Researcher: Which surface of the target does the binder cover? The target is a DUF2591 domain-containing protein from Burkholderia, possibly just one domain of it.

Target: MPPMRTDDLDSRELDYWTARALARDDLPIAFVALEPALVVTFSNGTAARMDARFAPSSRWADATDVLDRLIDVRSARDAHGTLSCVATFDADGTACAAREGHGSGPNLRTALLRAFVRARFGDEVEAMPGEPHVVRHGKLTRHEQGEPIPPHGPRDAEPEPNTIGSLPRQ

Starting 70-residue minibinder: GLYAPYTPRPYVDEDGDEPTRLEFRVYDADGELLRTFNLNFYAPGPFTEEDLRELAEAQIEKVKAERAAQ

Folding the sequences together gives this model.
């Protein structure tokens, strides 16, 4: 499969490379499922977090880990509605090694994610693998022959209703 | 339930040259602050009203996910 330009990433390819860019090189990241959406297990060295539908390209809730690393962003929209941005990210959560990326897209979320991937991996990335796998130190290993794929499942939502808007009356 | 204010708080340093910052918050039903999330951007801000609503909802999701992991 030919490499892809970072600014051409969309949908699951953008989601995949966003997950790759969020992961630390020294910790494994597992892609448990690749269709219809990504199921990803992130590691922090002591625990794993499974995101049953990791799709930052389509929802801000999945993009918040990228935004947690965002230090600065500038954007502009052209006459055709294409948004471009230049953003600075905390490369590993320590603020010691800020990296700048640029990206464009039909909306800010897409442009920011492309900028984030570019800040980590540059102008081109390899094609997304087609089978479940684990990445460690930048190297892919397949799930072992005969090993089960971990179960899928979203985490349960809070049972009580939530409120967006004005503060509750006292 | 959890509560996130619709309009994030804008911030500009009194010296007037700092970028605009948006602060999202999540409170519990008793009014205790559970989460703060800040965005830095230069004016004019690039976020639509729908983006801001989604981001506020996302902060509630983050609190719920943290609670479920304990």
């Amino acid at each position: 499969m030919p490499p892809m330009r970072t600014d051409d990433l969309d949908s699951r390819e953008l989601d995949y490379w966003t997950a790759r860019a969020l992961a630390r090189d020294d910790l494994p990241i597992a892609f448990v499922a690749l269709e219809p959406a990504l199921v990803v297990t992130f590691s922090n060295g002591t625990a794993a977090r499974m995101d049953a539908r990791f799709a930052p390209s389509s929802r801000w809730a999945d993009a918040t880990d990228v935004l947690d690393r965002l230090i600065d962003v500038r954007s502009a929209r052209d006459a055709h509605g294409t948004l471009s941005c230049v953003a600075t990210f905390d490369a590993d959560g320590t603020a010691c090694a800020a990296r700048e990326g640029h990206g464009s897209g039909p909306n800010l979320r897409t442009a920011l994610l492309r900028a984030f991937v570019r800040a980590r991996f540059g102008d081109e990335v390899e094609a997304m693998p087609g089978e479940p796998h684990v990445v460690r130190h930048g190297k892919l290993t397949r799930h072992e022959q005969g090993e089960p794929i971990p179960p899928h499942g979203p985490r349960d939502a809070e049972p009580e209703p939530n409120t967006i808007g004005s503060l509750p009356r006292q | 339930g959890l509560y996130a204010p619709y309009t994030p708080r804008p911030y500009v340093d009194e010296d007037g040259d700092e970028p605009t910052r948006l602060e999202f918050r999540v409170y519990d039903a008793d009014g205790e602050l559970l989460r703060t999330f800040n965005l830095n951007f230069y004016a004019p801000g690039p976020f639509t009203e729908e983006d801001l609503r989604e981001l506020a909802e996302a902060q509630i999701e983050k609190v719920k996910a943290e609670r479920a992991a304990q």

Modeller: It covers a helical patch around the target's Trp60, Leu67, Asp68 and Leu108, a neighbouring strand, and the C-terminal tail. All structures and effects here come from prediction, not measurement. Each mutant is built on, and compared with, the running best.

Researcher: In the binder's third strand, Phe37 packs against target Leu67 and Asp68, and Phe41 grazes Val73. How would binding shift with Phe37Asn and Phe41Ile?

Modeller: It would likely weaken, and no reliable pose emerges. Both aromatic rings go at once, so neither mutation can be singled out.

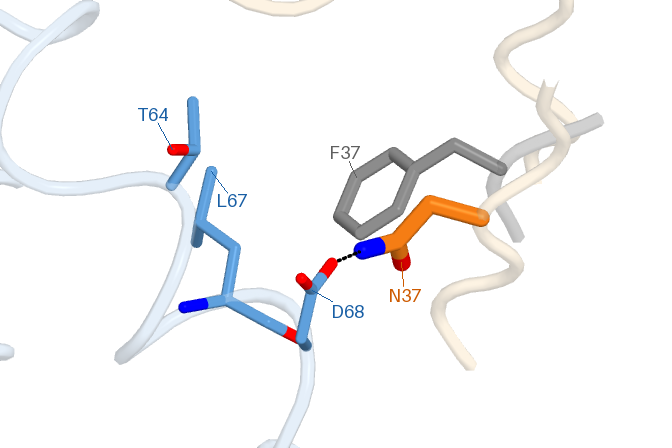
Phe37Asn beside target Thr64, Leu67 and Asp68, with the old side chain gray, the new one orange and the target blue. Each close-up shows one of several predicted models, with close polar atoms joined by dashes; the discussion ignores those that don't recur across predictions.

Researcher: The binder's N-terminal Gly1 and Tyr3 hydrogen-bond to the target's tail, which Pro5 brushes. Helix residue Lys62 contacts target Thr64, Asp65 and Asp68. Is the Gly1Asn, Tyr3Trp, Pro5Trp, Lys62Tyr mutant predicted to bind more strongly?

Modeller: No, it appears far weaker, with uncertain placement. Tyrosine cannot replace lysine's salt bridges, and the tryptophans may crowd the tail.

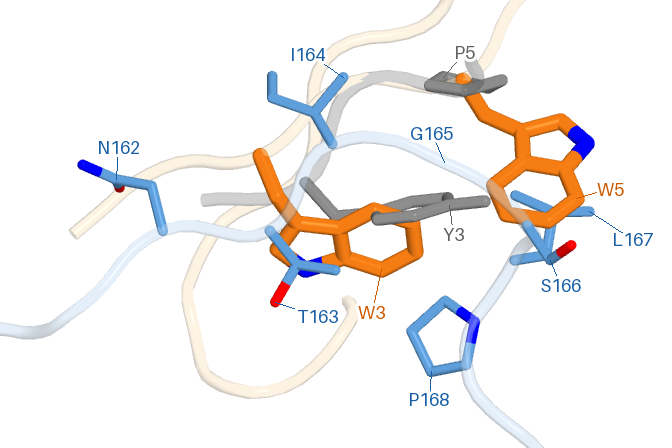
Tyr3Trp and Pro5Trp, laid onto the earlier pose, by target Asn162 to Pro168.

Researcher: Besides Tyr3 on the tail, binder Arg35 pairs with target Asp68, Phe47 packs on Trp60 and Leu108, and Ala58 meets Ala61. Do Tyr3Lys, Arg35Ile, Phe47Met and Ala58Leu improve binding, or are they a liability?

Modeller: Together they are a large predicted liability, leaving no trustworthy pose. Losing a salt bridge and a ring while enlarging a small contact residue could all contribute.

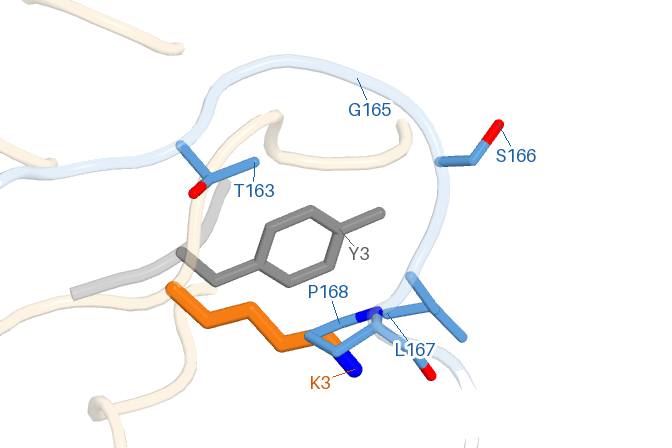
Tyr3Lys, laid onto the earlier pose, near target Thr163, Ser166 and Leu167.

Researcher: Binder Tyr3 rests on target Thr163 and Ser166 and hydrogen-bonds to the tail's backbone. How would binding shift with Tyr3Arg alone?

Modeller: It would probably not shift, so the starting design stays. Arg3 holds no steady contact, but binder Leu39 gains target Leu70, and binder Asn40 and Tyr42 form backbone hydrogen bonds with Val73. Either tyrosine is dispensable or these compensate.

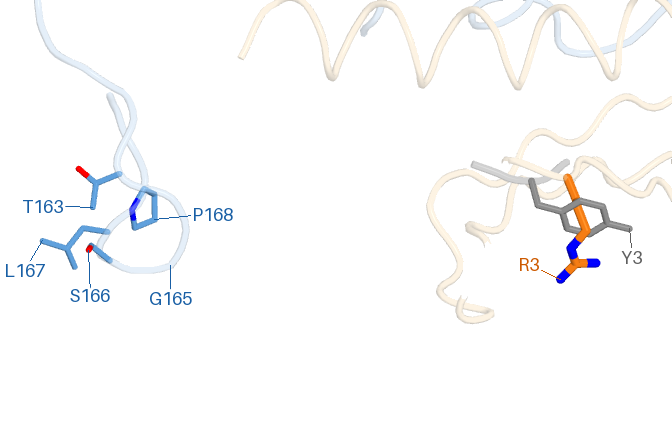
Tyr3Arg near target Thr163, Ser166 and Leu167.

Researcher: On the binder's helix, Glu54 packs on target Trp60 and pairs with Arg109, while Ala56 skims Ile164. Is the Glu54Met, Ala56Leu mutant predicted to bind more strongly?

Modeller: No, it appears much weaker and has no dependable pose. Methionine might still cover the tryptophan, but it cannot balance the arginine's charge.

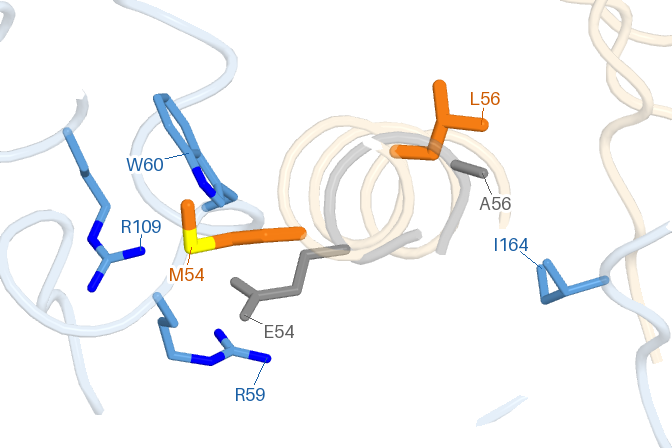
Glu54Met and Ala56Leu, laid onto the earlier pose, with target Trp60, Arg109 and Ile164.

Researcher: The binder's loop residues Asp17 and Ala43, strand residue Asn38 and helix residue Ala65 make no lasting target contact. Do Asp17Glu, Asn38Ser, Ala43Gly and Ala65Glu help or hurt?

Modeller: They improve predicted binding, and this becomes the running best. Glu65 just reaches target Pro154, and binder Tyr42 gains a backbone hydrogen bond with Val73. Neighbouring Gly43 might ease that pairing, but Tyr3Arg produced the same bond without benefit, so the cause is unclear.

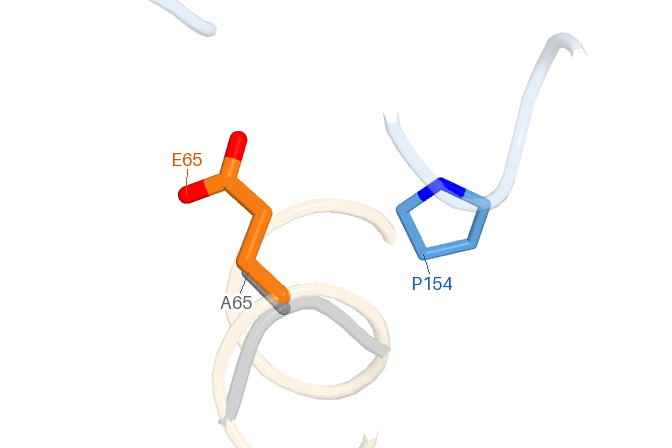
Ala65Glu beside target Pro154.

Researcher: Binder Tyr6 now lies against target Gly165, Phe47 touches Leu108, and Lys62 and Lys64 pair with Asp65 and Glu160 respectively. How would binding shift with Tyr6Val, Phe47Leu, Lys62Arg and Lys64Glu?

Modeller: It would likely weaken sharply, with no convincing pose. Arginine keeps the charge, but Glu64 could repel target Glu160, and the smaller hydrophobic residues may pack less well.

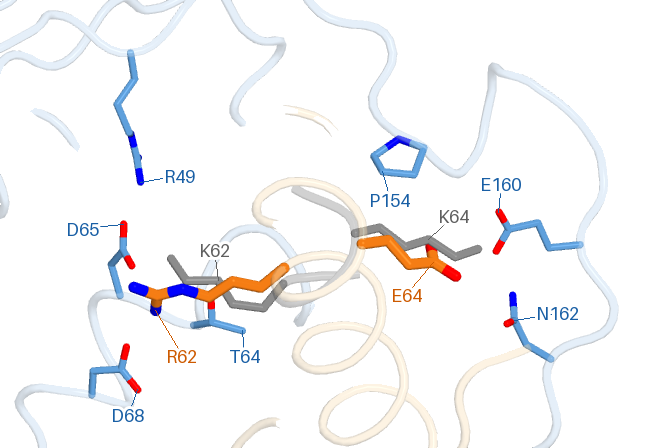
Lys62Arg and Lys64Glu, laid onto the earlier pose, near target Asp65, Asp68 and Glu160.

Researcher: Binder Arg21 and Gly43 have no steady partners, Glu57 leans on target Ile164, and Lys64 meets Pro154 and Glu160. Is the Arg21Ala, Gly43Ala, Glu57Lys, Lys64Glu mutant predicted to bind more strongly?

Modeller: No, it appears far weaker, and its position is unresolved. The helix's charge reversals may disturb contact with the tail, though losing the glycine could also matter.

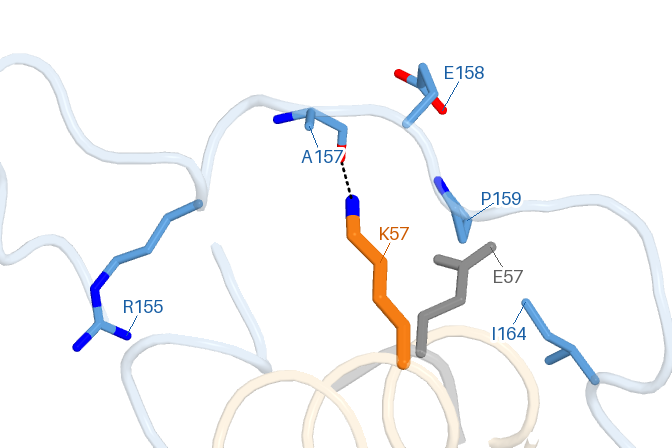
Glu57Lys near target Arg155, Glu158 and Ile164.

Researcher: Binder Tyr42 packs on target Asp72 and Arg74 and bonds to Val73. Glu17 has no stable contact, while Lys64 and Glu65 touch the tail. Are Glu17Asp, Tyr42Leu, Lys64Glu and Glu65Ala an improvement or a liability?

Modeller: A predicted liability, without a reliable pose. Leucine lacks the flat ring that can lie against arginine. Lys64Glu recurs in these losses, but is never tested alone.

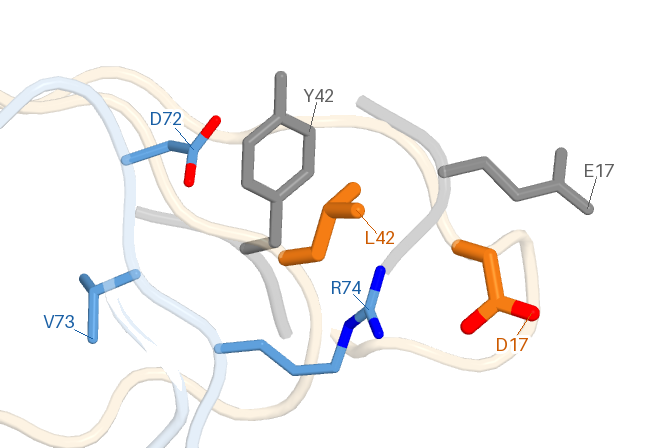
Tyr42Leu and Glu17Asp by target Asp72, Val73 and Arg74.

Researcher: Along the binder's helix, Asp51 hydrogen-bonds to target Trp60, and Glu61 packs on Ala61 and Arg155. How would binding shift with Asp51Lys and Glu61Leu?

Modeller: It would probably weaken greatly, and the pose becomes doubtful. Lysine cannot accept a hydrogen bond from tryptophan, and removing both acids may suit the nearby target arginines poorly.

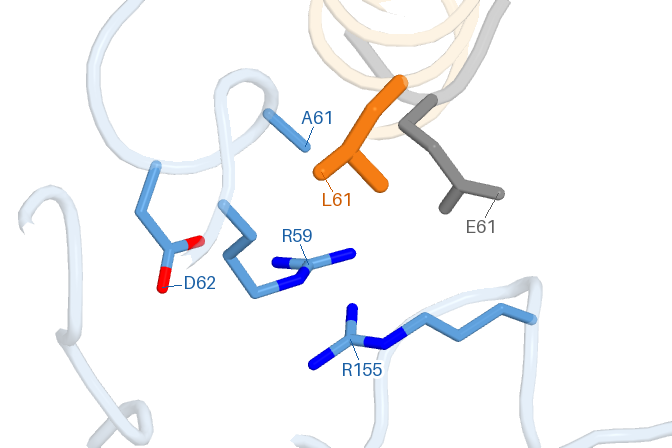
Glu61Leu, laid onto the earlier pose, near target Arg59, Ala61 and Arg155.

Researcher: Binder Pro46 sits against target Ser75 and Leu108, and Leu55 against Trp60. Leu39 and Arg53 lightly touch Leu70 and Ile164 respectively. Is the Leu39Gln, Pro46Ile, Arg53Ala, Leu55Phe mutant predicted to bind more strongly?

Modeller: No, it appears much weaker, with no credible placement. Polar glutamine, a loop without its proline and a bulkier residue against Trp60 could each disrupt the hydrophobic fit.

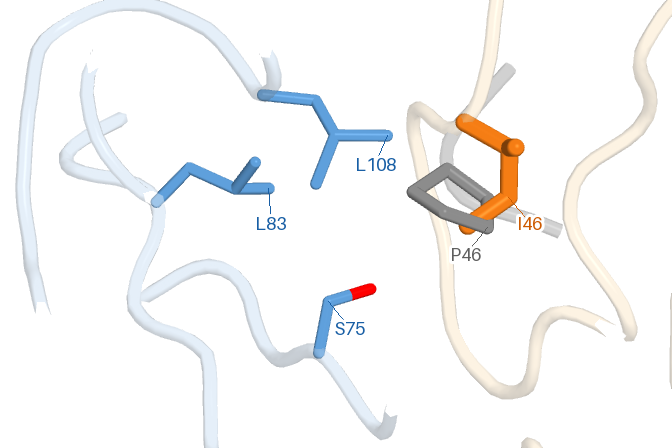
Pro46Ile near target Ser75, Leu83 and Leu108.

Researcher: Pro8, in the binder's first strand, packs against target Ser166. Does Pro8Leu improve binding, or is it a liability?

Modeller: It improves predicted binding and joins the running best. Leu8 has no steady target contact, and binder Leu2, Ala4 and Glu57 lose contacts with the tail, while binder Glu17 gains a salt bridge with Arg74. The effect seems indirect: leucine restores the backbone NH that proline lacks, perhaps steadying the binder's sheet.

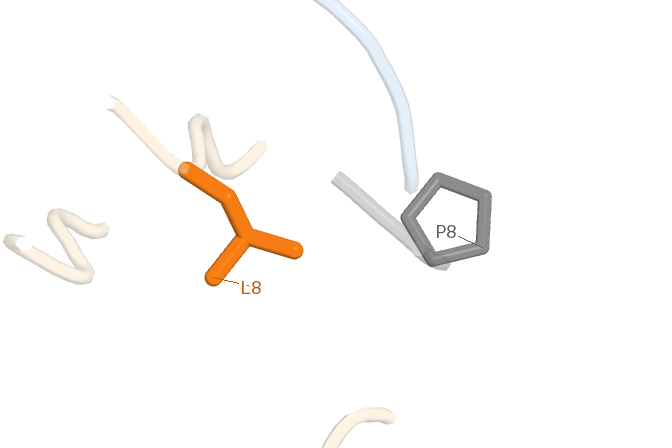
Pro8Leu, with the old binder laid onto the new pose and no target residue close enough to draw.

Researcher: Binder Leu39 packs on target Leu70 and Ile60 on Asn162. Glu54 meets Trp60 and Arg109, and Lys62 pairs with Asp65 and Asp68. How would binding shift with Leu39Met, Glu54Lys, Ile60Val and Lys62Ala?

Modeller: It would likely fall steeply, with no settled pose. The charge changes are the natural suspects, since Lys54 would face an arginine and alanine cannot pair with the aspartates.

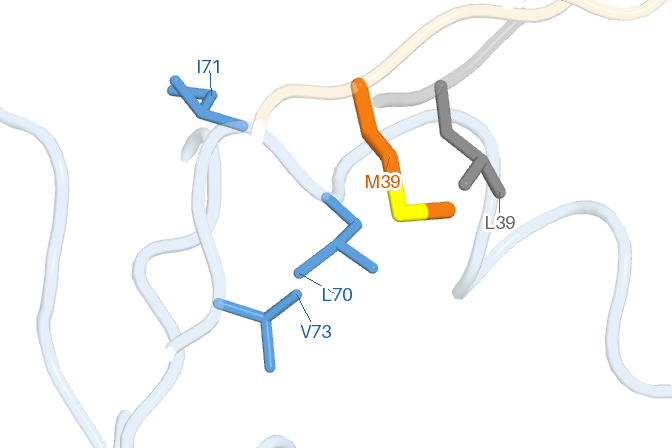
Leu39Met beside target Leu70, Ile71 and Val73.

Researcher: Binder Phe37 currently packs on target Leu67, and loop residue Gly45 has no regular contact. Is the Phe37Asn, Gly45Asn mutant predicted to bind more strongly?

Modeller: Yes, it appears far stronger and becomes the running best. The pose shifts: Asn37 hydrogen-bonds to target Asp68, and binder Leu39, Phe47 and Leu55 close onto Leu67. Asn45 makes no steady contact. Removing the ring may let the others reach Leu67. However, Phe37Asn was in a weaker mutant with Phe41Ile on the starting design, so context seems to matter, and it cannot take sole credit.

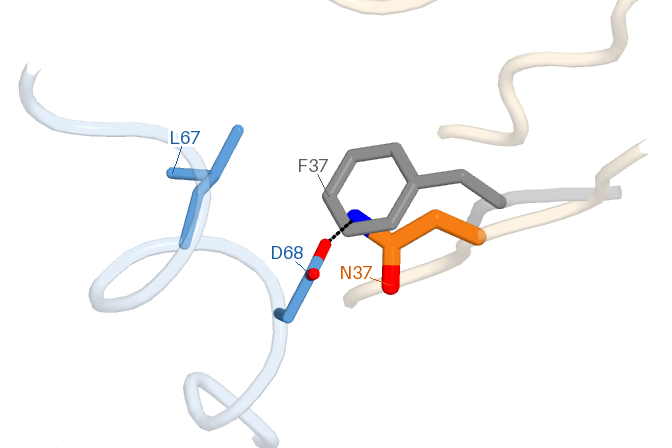
Phe37Asn beside target Leu67 and Asp68.

Researcher: Binder Asn40 now hydrogen-bonds along target Ile71, Asp72 and Val73. Phe41 brushes Val73, Ala58 meets Ala61, and the terminal Gln70 has no fixed partner. Do Asn40Arg, Phe41Glu, Ala58Gln and Gln70Leu help or hurt?

Modeller: They are predicted to hurt badly, leaving the pose uncertain. Long charged side chains may upset the strand pairing, and glutamine may be too large against target Ala61.

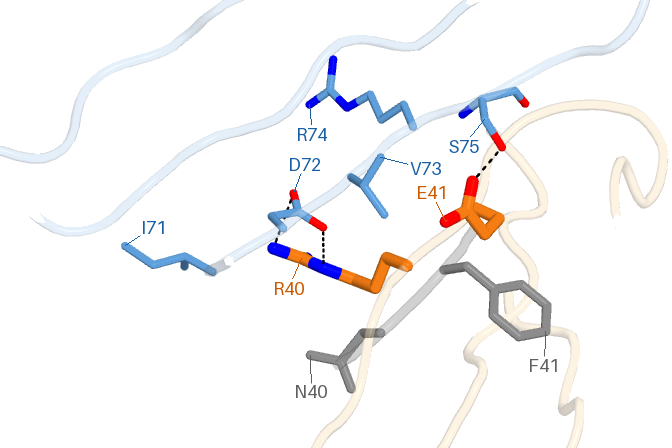
Asn40Arg and Phe41Glu along target Ile71 to Ser75.

Researcher: Arg9, in the binder's first strand, has no consistent target contact. How would binding shift with Arg9Glu?

Modeller: It would probably not change, so the running best stands. Glu9 finds no partner either. The pose moves, bringing binder Pro5 and Glu57 onto target Leu167 and Ile164, but binder Lys62 near the like-charged Arg49. Those effects may cancel.

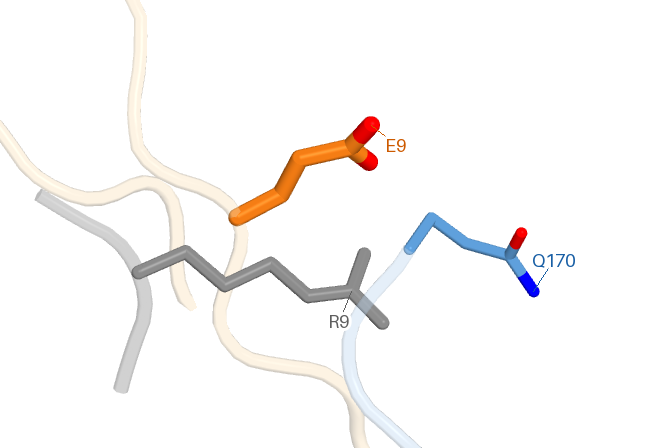
Arg9Glu near target Gln170.

Researcher: Which design is best overall?

Modeller: The one carrying Pro8Leu, Asp17Glu, Phe37Asn, Asn38Ser, Ala43Gly, Gly45Asn and Ala65Glu. It is predicted to bind far better than the start, with a confidently modelled interface.

Final sequence: GLYAPYTLRPYVDEDGEEPTRLEFRVYDADGELLRTNSLNFYGPNPFTEEDLRELAEAQIEKVKEERAAQ

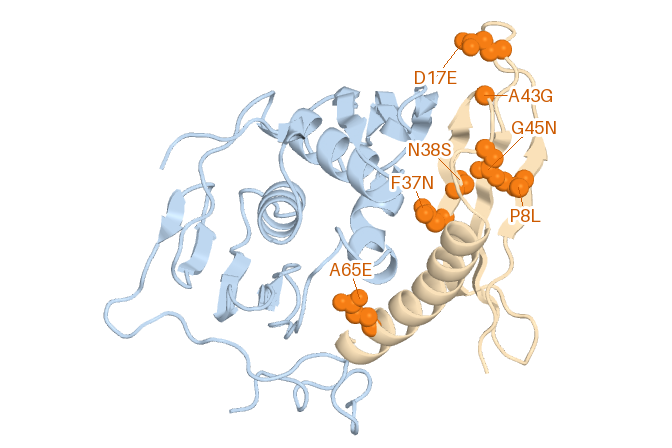
The final complex, with the target pale blue, the binder pale orange and the changed side chains as orange spheres.

Researcher: What does this target want from a binder?

Modeller: The predictions favor hydrophobic side chains at binder positions 39, 46, 47 and 55, covering target Leu67, Leu70, Leu108 and Trp60. Binder Asp51 and Glu54 flank that tryptophan, and small Ala58 fits against target Ala61. Binder Asn40 and Tyr42 pair with the target's strand at Ile71 and Val73, with the tyrosine ring against Asp72 and Arg74.

Around this, they favor complementary polar groups: binder Arg35 and Asn37 for target Asp68, Lys62 for Asp65, and Glu17 for Arg74. Contacts with the target's tail look more negotiable, and leucine is preferred to proline at binder position 8. They argue against stripping or reversing the helix's interface charges, enlarging positions 55 and 58, or losing the rings at 41, 42 and 47, though those warnings all come from combined mutations.